The target is the methylated-DNA--[protein]-cysteine S-methyltransferase of an unclassified Cenarchaeum.

Target sequence: MNNAERVYKKLMEVPSGMVVSYGELARAAGMVNGSRAVGRIMSRNPYPGIVPCHRVIMSDGKLGGYGYGGTNVKANMLQKEGVPIEGNRVRDKTRIYYFPD

Starting minibinder sequence: MKEEFEKVLELEKKEDADKKNSLIGQFIRISKIVGNIPEVLMLFKDKEGKAKLVYIKLLEHDEEKKKAALKVRAENEEIFKAFKEYLEKNYEIL

Predicted complex (target, then binder):
Amino acid sequence: MNNAERVYKKLMEVPSGMVVSYGELARAAGMVNGSRAVGRIMSRNPYPGIVPCHRVIMSDGKLGGYGYGGTNVKANMLQKEGVPIEGNRVRDKTRIYYFPD
Amino acid sequence: MKEEFEKVLELEKKEDADKKNSLIGQFIRISKIVGNIPEVLMLFKDKEGKAKLVYIKLLEHDEEKKKAALKVRAENEEIFKAFKEYLEKNYEIL
């Protein structure tokens, strides 16, 4: 199983209505200092929505970029999942998902 | 607001379909990695290149017969029809 597959598998565990940081996703996928590598994996995801890369955000709550139509599309997808978005940021910390263990 | 359009589409893969970029093929490949896939919010581009969203769930597939059943839930009929056209590049809708 390669790094992209590990990341996809962990990301599928993040439920609709929640978001996860690049760093936490990298940690859960077993990638040492892997936040930038996760970003590259997300940008190359050929099927947005099936693997929910729109749920991956920056650790400070900023949405960041979204290569499948820009940050506004990412915000719209998160809002449809019930995640409040303010100024391209998730401020509600109860929406931040952390993997067990 | 209450008029979501939801139907189950029965798909048969066309003989000249793109083998590597088939939606159902990618669903199947990903499911072998991650297990059962719930209903997902999918982004697609319509004929004009505009981003649209639909909810989809793969209900059944038969790789040998190149057939699948896909539940599609769209905000309205116009988006649903746009998604059918997107699928028709690689699938006959039965």

All structures and effects on binding described here are computational predictions rather than measurements.

## Mutant 1: V34M

Val34, in the binder's first helix, rests against target Lys9 and Met12. Replacing it with methionine is predicted to weaken binding. The mutant cannot be placed reliably on the target, but a longer side chain may fit poorly in a space suited to valine.

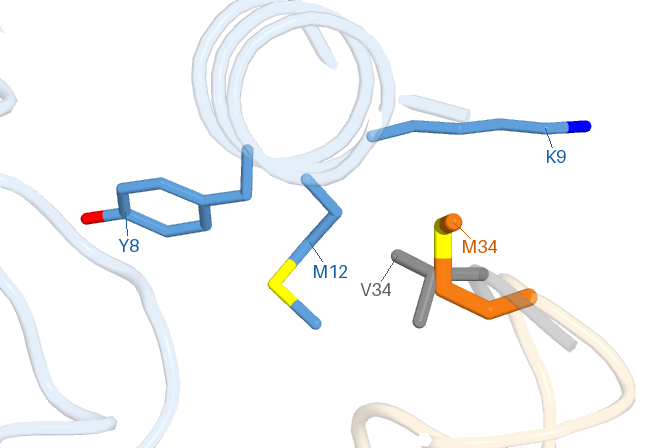
V34M, with the old side chain in gray, the new one in orange, and target Tyr8, Lys9 and Met12 in blue. Throughout, dashed lines are the polar contacts of just the one model drawn; the description keeps to bonds found in a majority of the models.

## Mutant 2: L41K+E75D

Binder Leu41, on the second strand, contacts target Met77, while the binder's loop residue Glu75 only grazes target Lys80. The double mutant ranks far lower than the parent and has no well-defined binding mode. A lysine beside the target's nonpolar Met77 and positive Lys80 is plausibly unfavorable, although the shortened acid may also contribute.

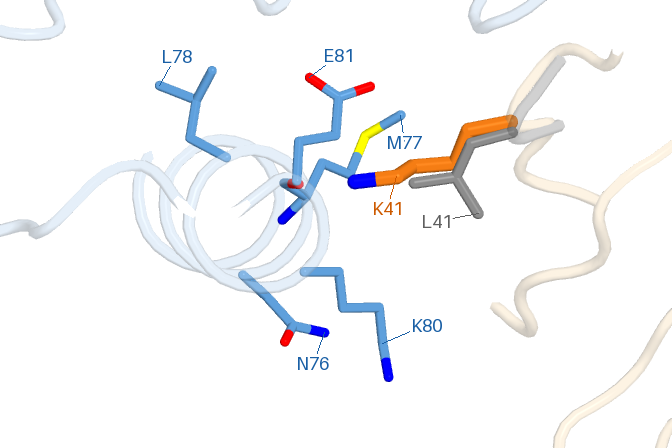
L41K laid onto the parent's pose, near target Met77, Lys80 and Glu81.

## Mutant 3: Q26I

Gln26 of the binder's first helix lies against target Tyr47. With isoleucine in its place, predicted binding is reduced. The new contacts are uncertain, but a short, branched side chain may follow the aromatic ring less easily than a flexible one.

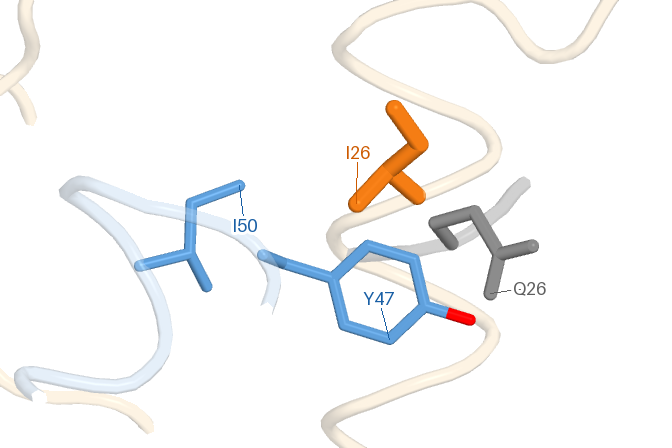
Q26I beside target Tyr47 and Ile50.

## Mutant 4: K20E+N21L

Both edits fall in a binder loop, where Lys20 has no persistent partner and Asn21 makes a backbone hydrogen bond to target Tyr47. The mutant scores below the parent, and its position on the target is unresolved. Either edit could disturb the loop conformation that supports this bond.

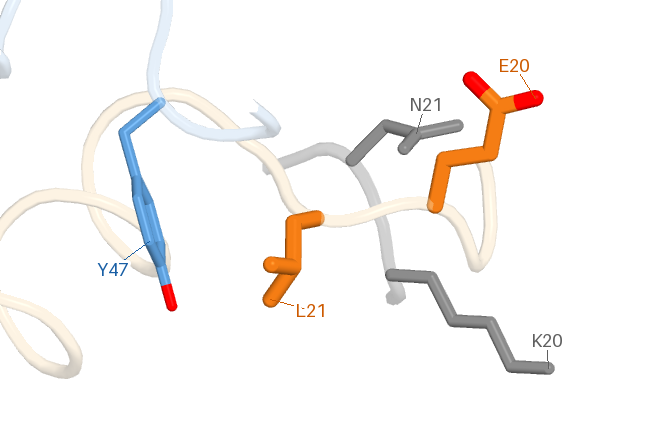
K20E+N21L with target Tyr47.

## Mutant 5: I30R

This edit puts arginine in the binder's first helix, where Ile30 meets target Ile50 and Val51. The mutant is predicted to bind far more weakly. No dependable complex emerges, probably because these aliphatic residues offer nothing to compensate a buried charge.

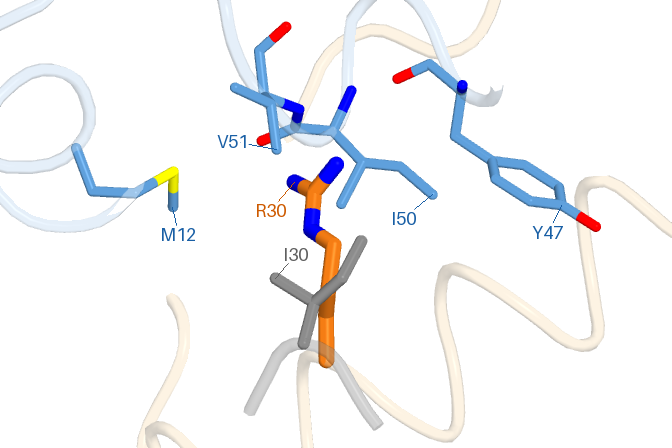
I30R superimposed on the parent's pose, with target Met12, Tyr47, Ile50 and Val51.

## Mutant 6: I33E+M42Y

Binder Ile33, in the first helix, leans on target Glu5, and binder Met42, on the second strand, brushes target Pro48 and Gly49. Together the edits are predicted to weaken binding greatly, leaving the docking uncertain. Repulsion between the two glutamates and crowding by the tyrosine are both possible, and this mutant cannot separate them.

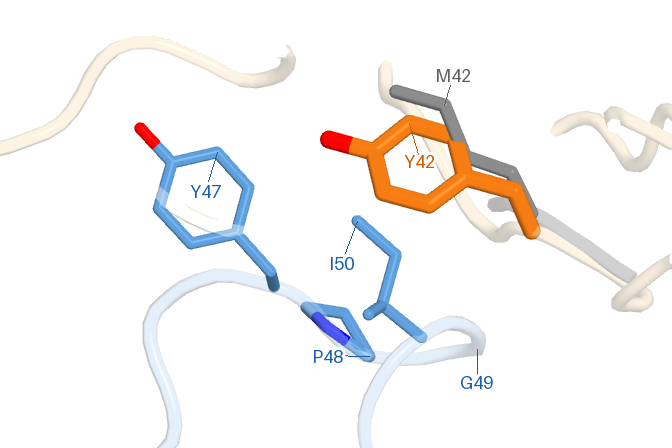
M42Y alongside target Tyr47, Pro48, Gly49 and Ile50.

## Mutant 7: L43P

Leu43, on the binder's second strand, touches target Pro48, Tyr68 and Val73. The proline mutant ranks far higher and becomes the parent. Binder Pro43 retains target Pro48 and Tyr68 and exchanges Val73 for Met77. Its compact ring may nest well among these residues while restricting the backbone to a favorable shape.

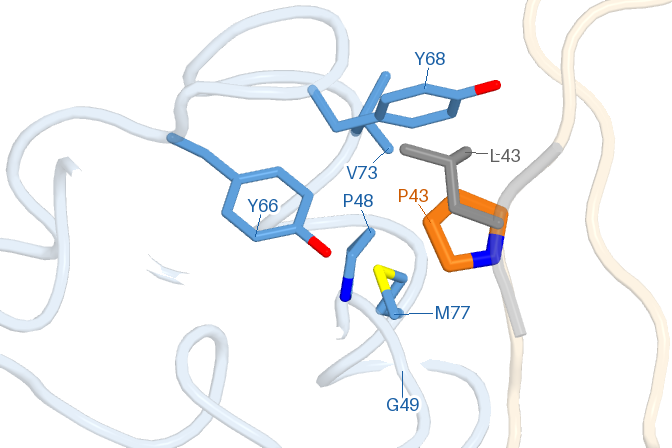
L43P among target Pro48, Tyr68, Val73 and Met77.

## Mutant 8: Q26K+F27I

In the new parent's first helix, Gln26 hydrogen-bonds to the backbone of target Pro46 and lies along Tyr47, while binder Phe27 contacts target Ile50. Predicted binding is improved, and both edits are carried forward. The new residues keep the same partners, so the contacts alone do not explain the gain, and neither edit can be credited separately. Lysine does share with glutamine a flexible chain ending in a hydrogen-bond donor, which the isoleucine tried at position 26 lacks.

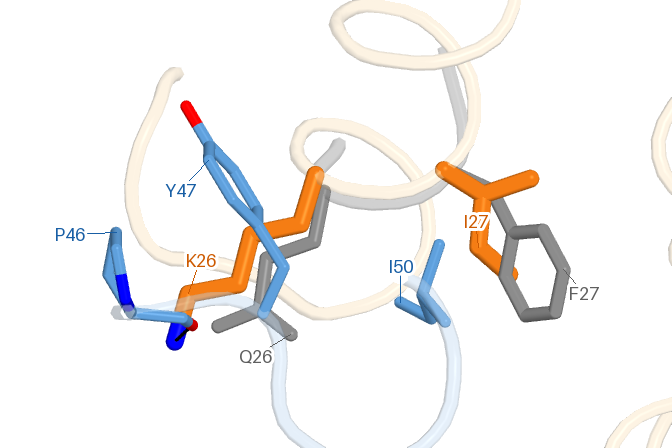
Q26K+F27I with target Pro46, Tyr47 and Ile50.

## Mutant 9: L41S+E75L

Binder Leu41 now touches both Met77 and Lys80 of the target, and binder Glu75 forms a salt bridge with that lysine. This mutant scores far below the parent and finds no settled placement. Serine offers little nonpolar surface and leucine cannot form the ion pair, so either loss could be responsible.

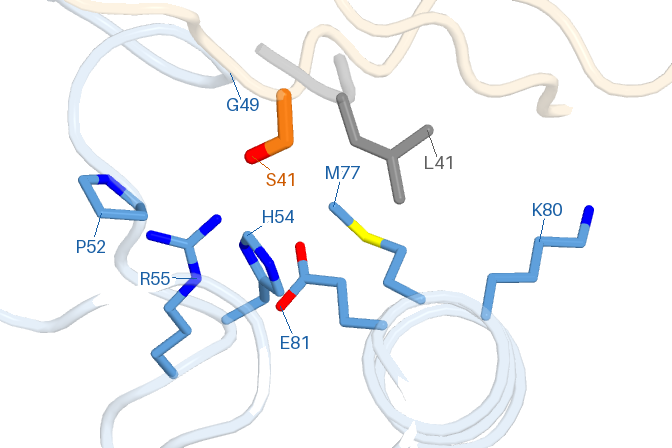
L41S near target Gly49, Met77, Lys80 and Glu81.

## Mutant 10: K26Q+P43L

These edits restore two starting residues, replacing binder Lys26, which engages target Pro46 and Tyr47, and binder Pro43, which contacts target Pro48, Tyr68 and Met77. Predicted binding is sharply reduced, and the complex is poorly defined. Mutant 7 suggests that losing the proline accounts for much of this, though a contribution from position 26 is not excluded.

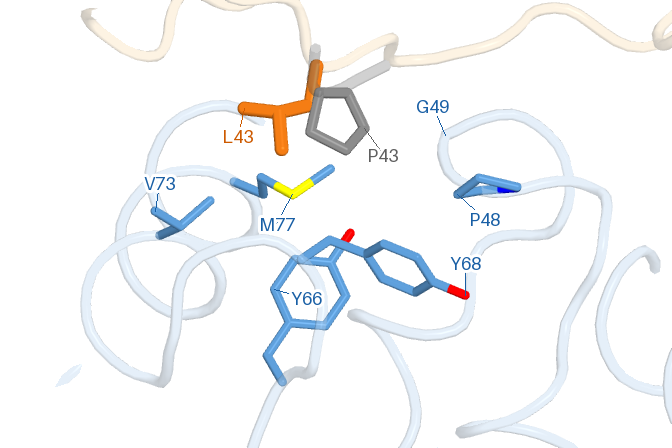
P43L with target Pro48, Tyr68, Val73 and Met77.

## Mutant 11: I37M+L53Y

Ile37, in a binder loop, covers target Met12, and Leu53, on the binder's third strand, sits against target Met77 and Lys80. The pair of edits ranks far lower than the parent. No contacts can be assigned with confidence, but tyrosine may be too bulky here, or methionine may fit less snugly than isoleucine.

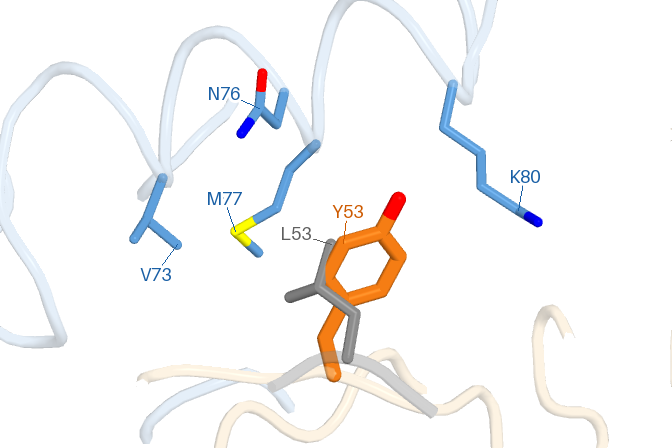
L53Y facing target Val73, Asn76, Met77 and Lys80.

## Mutant 12: P43M

Methionine replaces binder Pro43 at its site among target Pro48, Tyr68 and Met77. The mutant is predicted to bind much more weakly and lacks a reliable bound structure. As with leucine, hydrophobicity alone seems insufficient, which points to the shape or rigidity of proline.

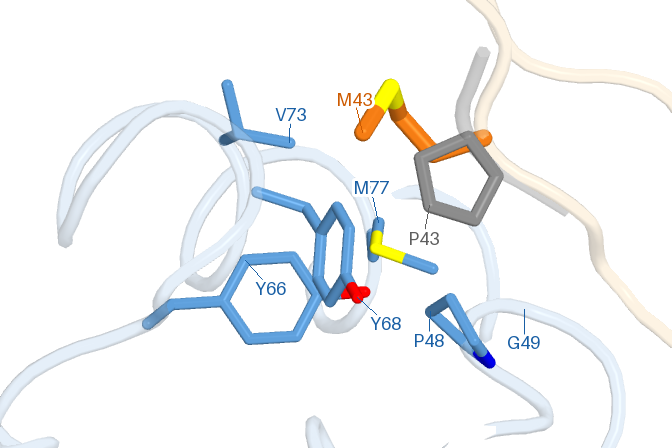
P43M among target Pro48, Tyr68, Val73 and Met77.

## Mutant 13: V34L+P43A

One edit enlarges binder Val34, next to target Lys9 and Met12, and the other removes the ring of binder Pro43, next to target Pro48, Tyr68 and Met77. The combination scores far below the parent, with no clear docking arrangement. This agrees with the earlier preferences for valine and proline, but the loss cannot be divided between the two sites.

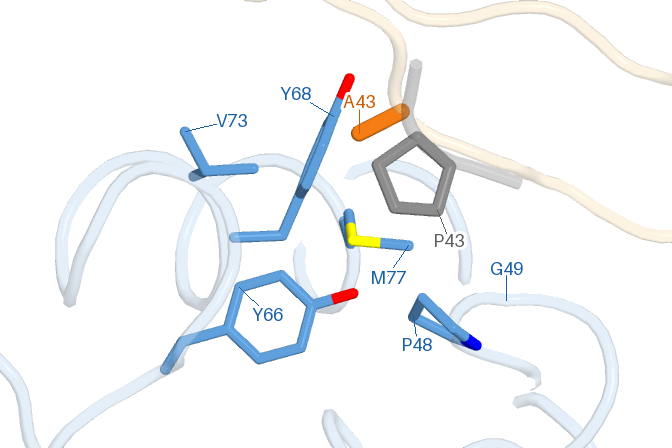
P43A beside target Pro48, Tyr68, Val73 and Met77.

## Mutant 14: S22A+A51I

Ser22, in a binder loop, makes no lasting contact, and Ala51, on the binder's third strand, only just reaches target Tyr68 and Val73. The mutant is predicted to bind more tightly and becomes the parent. Binder Ile51 now packs against both target residues, whereas binder Ala22 remains unengaged. Better filling of this nonpolar patch is the likelier explanation, although neither edit is tested alone.

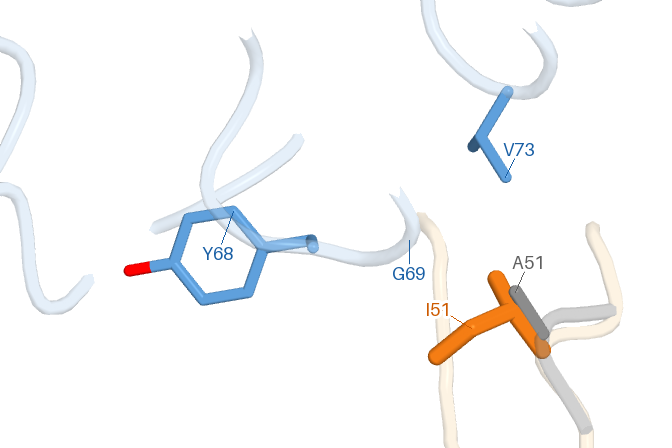
A51I with target Tyr68, Gly69 and Val73.

## Mutant 15: V40H

Val40, on the binder's second strand, lies over target Gly49 and Ile50. Histidine here is predicted to weaken binding severely. It touches the same residues, but contacts shift elsewhere: binder Lys26 loses its packing against target Tyr47, and binder Pro43 leaves target Pro48. Binder Val34, Ile37 and Leu53 gain target Tyr8, Ile50 and Asn76, respectively. The larger, more polar ring probably displaces the binder from its seat on the target loop.

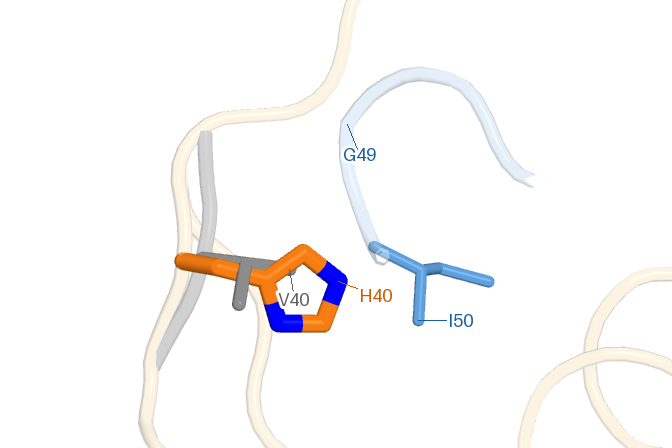
V40H against target Gly49 and Ile50.

## Mutant 16: V40H+Y55F

The same replacement of binder Val40, over target Gly49 and Ile50, is combined with an edit of Tyr55, which skims target Lys80 from the binder's third strand. Predicted binding is again greatly reduced. Both new residues keep their predecessors' contacts, and the gains seen in mutant 15 recur. Binder Lys26 again loses target Tyr47, and binder Ile37 loses target Met12. Since histidine alone causes a large drop, it is the probable cause here.

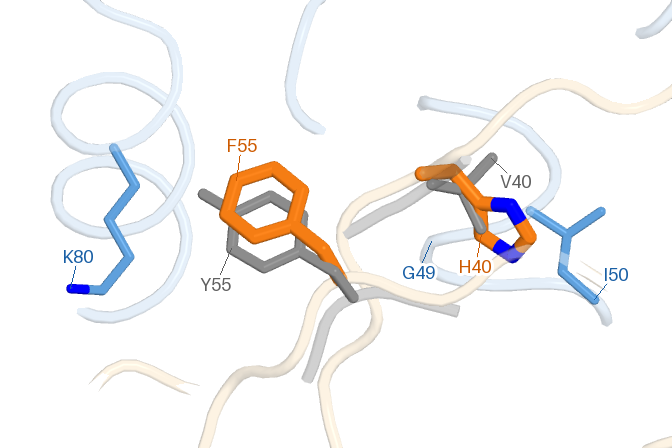
V40H+Y55F with target Gly49, Ile50 and Lys80.

## Mutant 17: Y55F+A68G

Binder Tyr55, in marginal contact with target Lys80, is changed together with Ala68, which sits on the binder's fourth strand without a stable target partner. The mutant ranks lower than the parent. Binder Phe55 now rests on target Lys80, while binder Leu41 trades that lysine for target Glu81. Target Met12 loses binder Ile37 and gains binder Ile30 and Pro38. These exchanges do not clearly explain the result; glycine may loosen the strand, or the missing hydroxyl may matter.

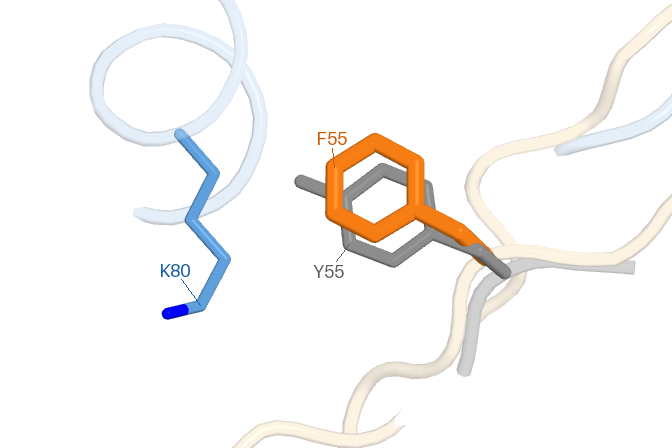
Y55F next to target Lys80.

## The final design and what the target favors

The best design is mutant 14, which carries S22A+Q26K+F27I+L43P+A51I. It ranks far higher than the starting design, and its interface is predicted with confidence.

Final sequence: MKEEFEKVLELEKKEDADKKNALIGKIIRISKIVGNIPEVLMPFKDKEGKIKLVYIKLLEHDEEKKKAALKVRAENEEIFKAFKEYLEKNYEIL

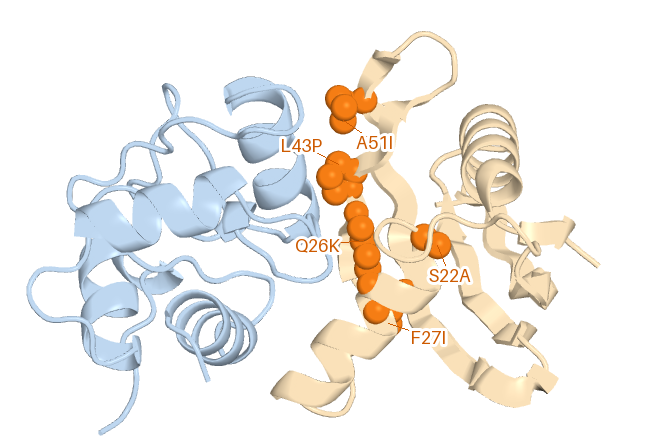
The final complex, with the target in pale blue, the binder in pale orange, and side chains that differ from the start as orange spheres.

The predictions favor a closely fitted, mostly nonpolar surface around the target loop from Pro46 to Val51. The clearest gain comes from proline at binder position 43, which meets target Pro48, Tyr68 and Met77 and far outranks leucine and methionine. Target Ile50 is surrounded by the binder's aliphatic Ile27, Ile30 and Val40. At binder position 26, a flexible donor such as lysine can lie along target Tyr47 and hydrogen-bond to the backbone of Pro46.

On one flank, binder Ile33, Val34 and Ile37 cover the target helix bearing Glu5, Lys9 and Met12, with the small valine preferred to methionine at position 34. On the other, binder Ile51 meets target Tyr68 and Val73, binder Leu41 and Leu53 cover target Met77 and Lys80, and binder Glu75 pairs with that lysine.

The single edits argue against charge at binder position 30, a bulky polar ring at 40, isoleucine at 26 and loss of the proline at 43. With less certainty, because the edits come in pairs, the predictions also disfavor polar residues at binder position 41, an acid at 33, an aromatic ring at 53 and replacement of Glu75.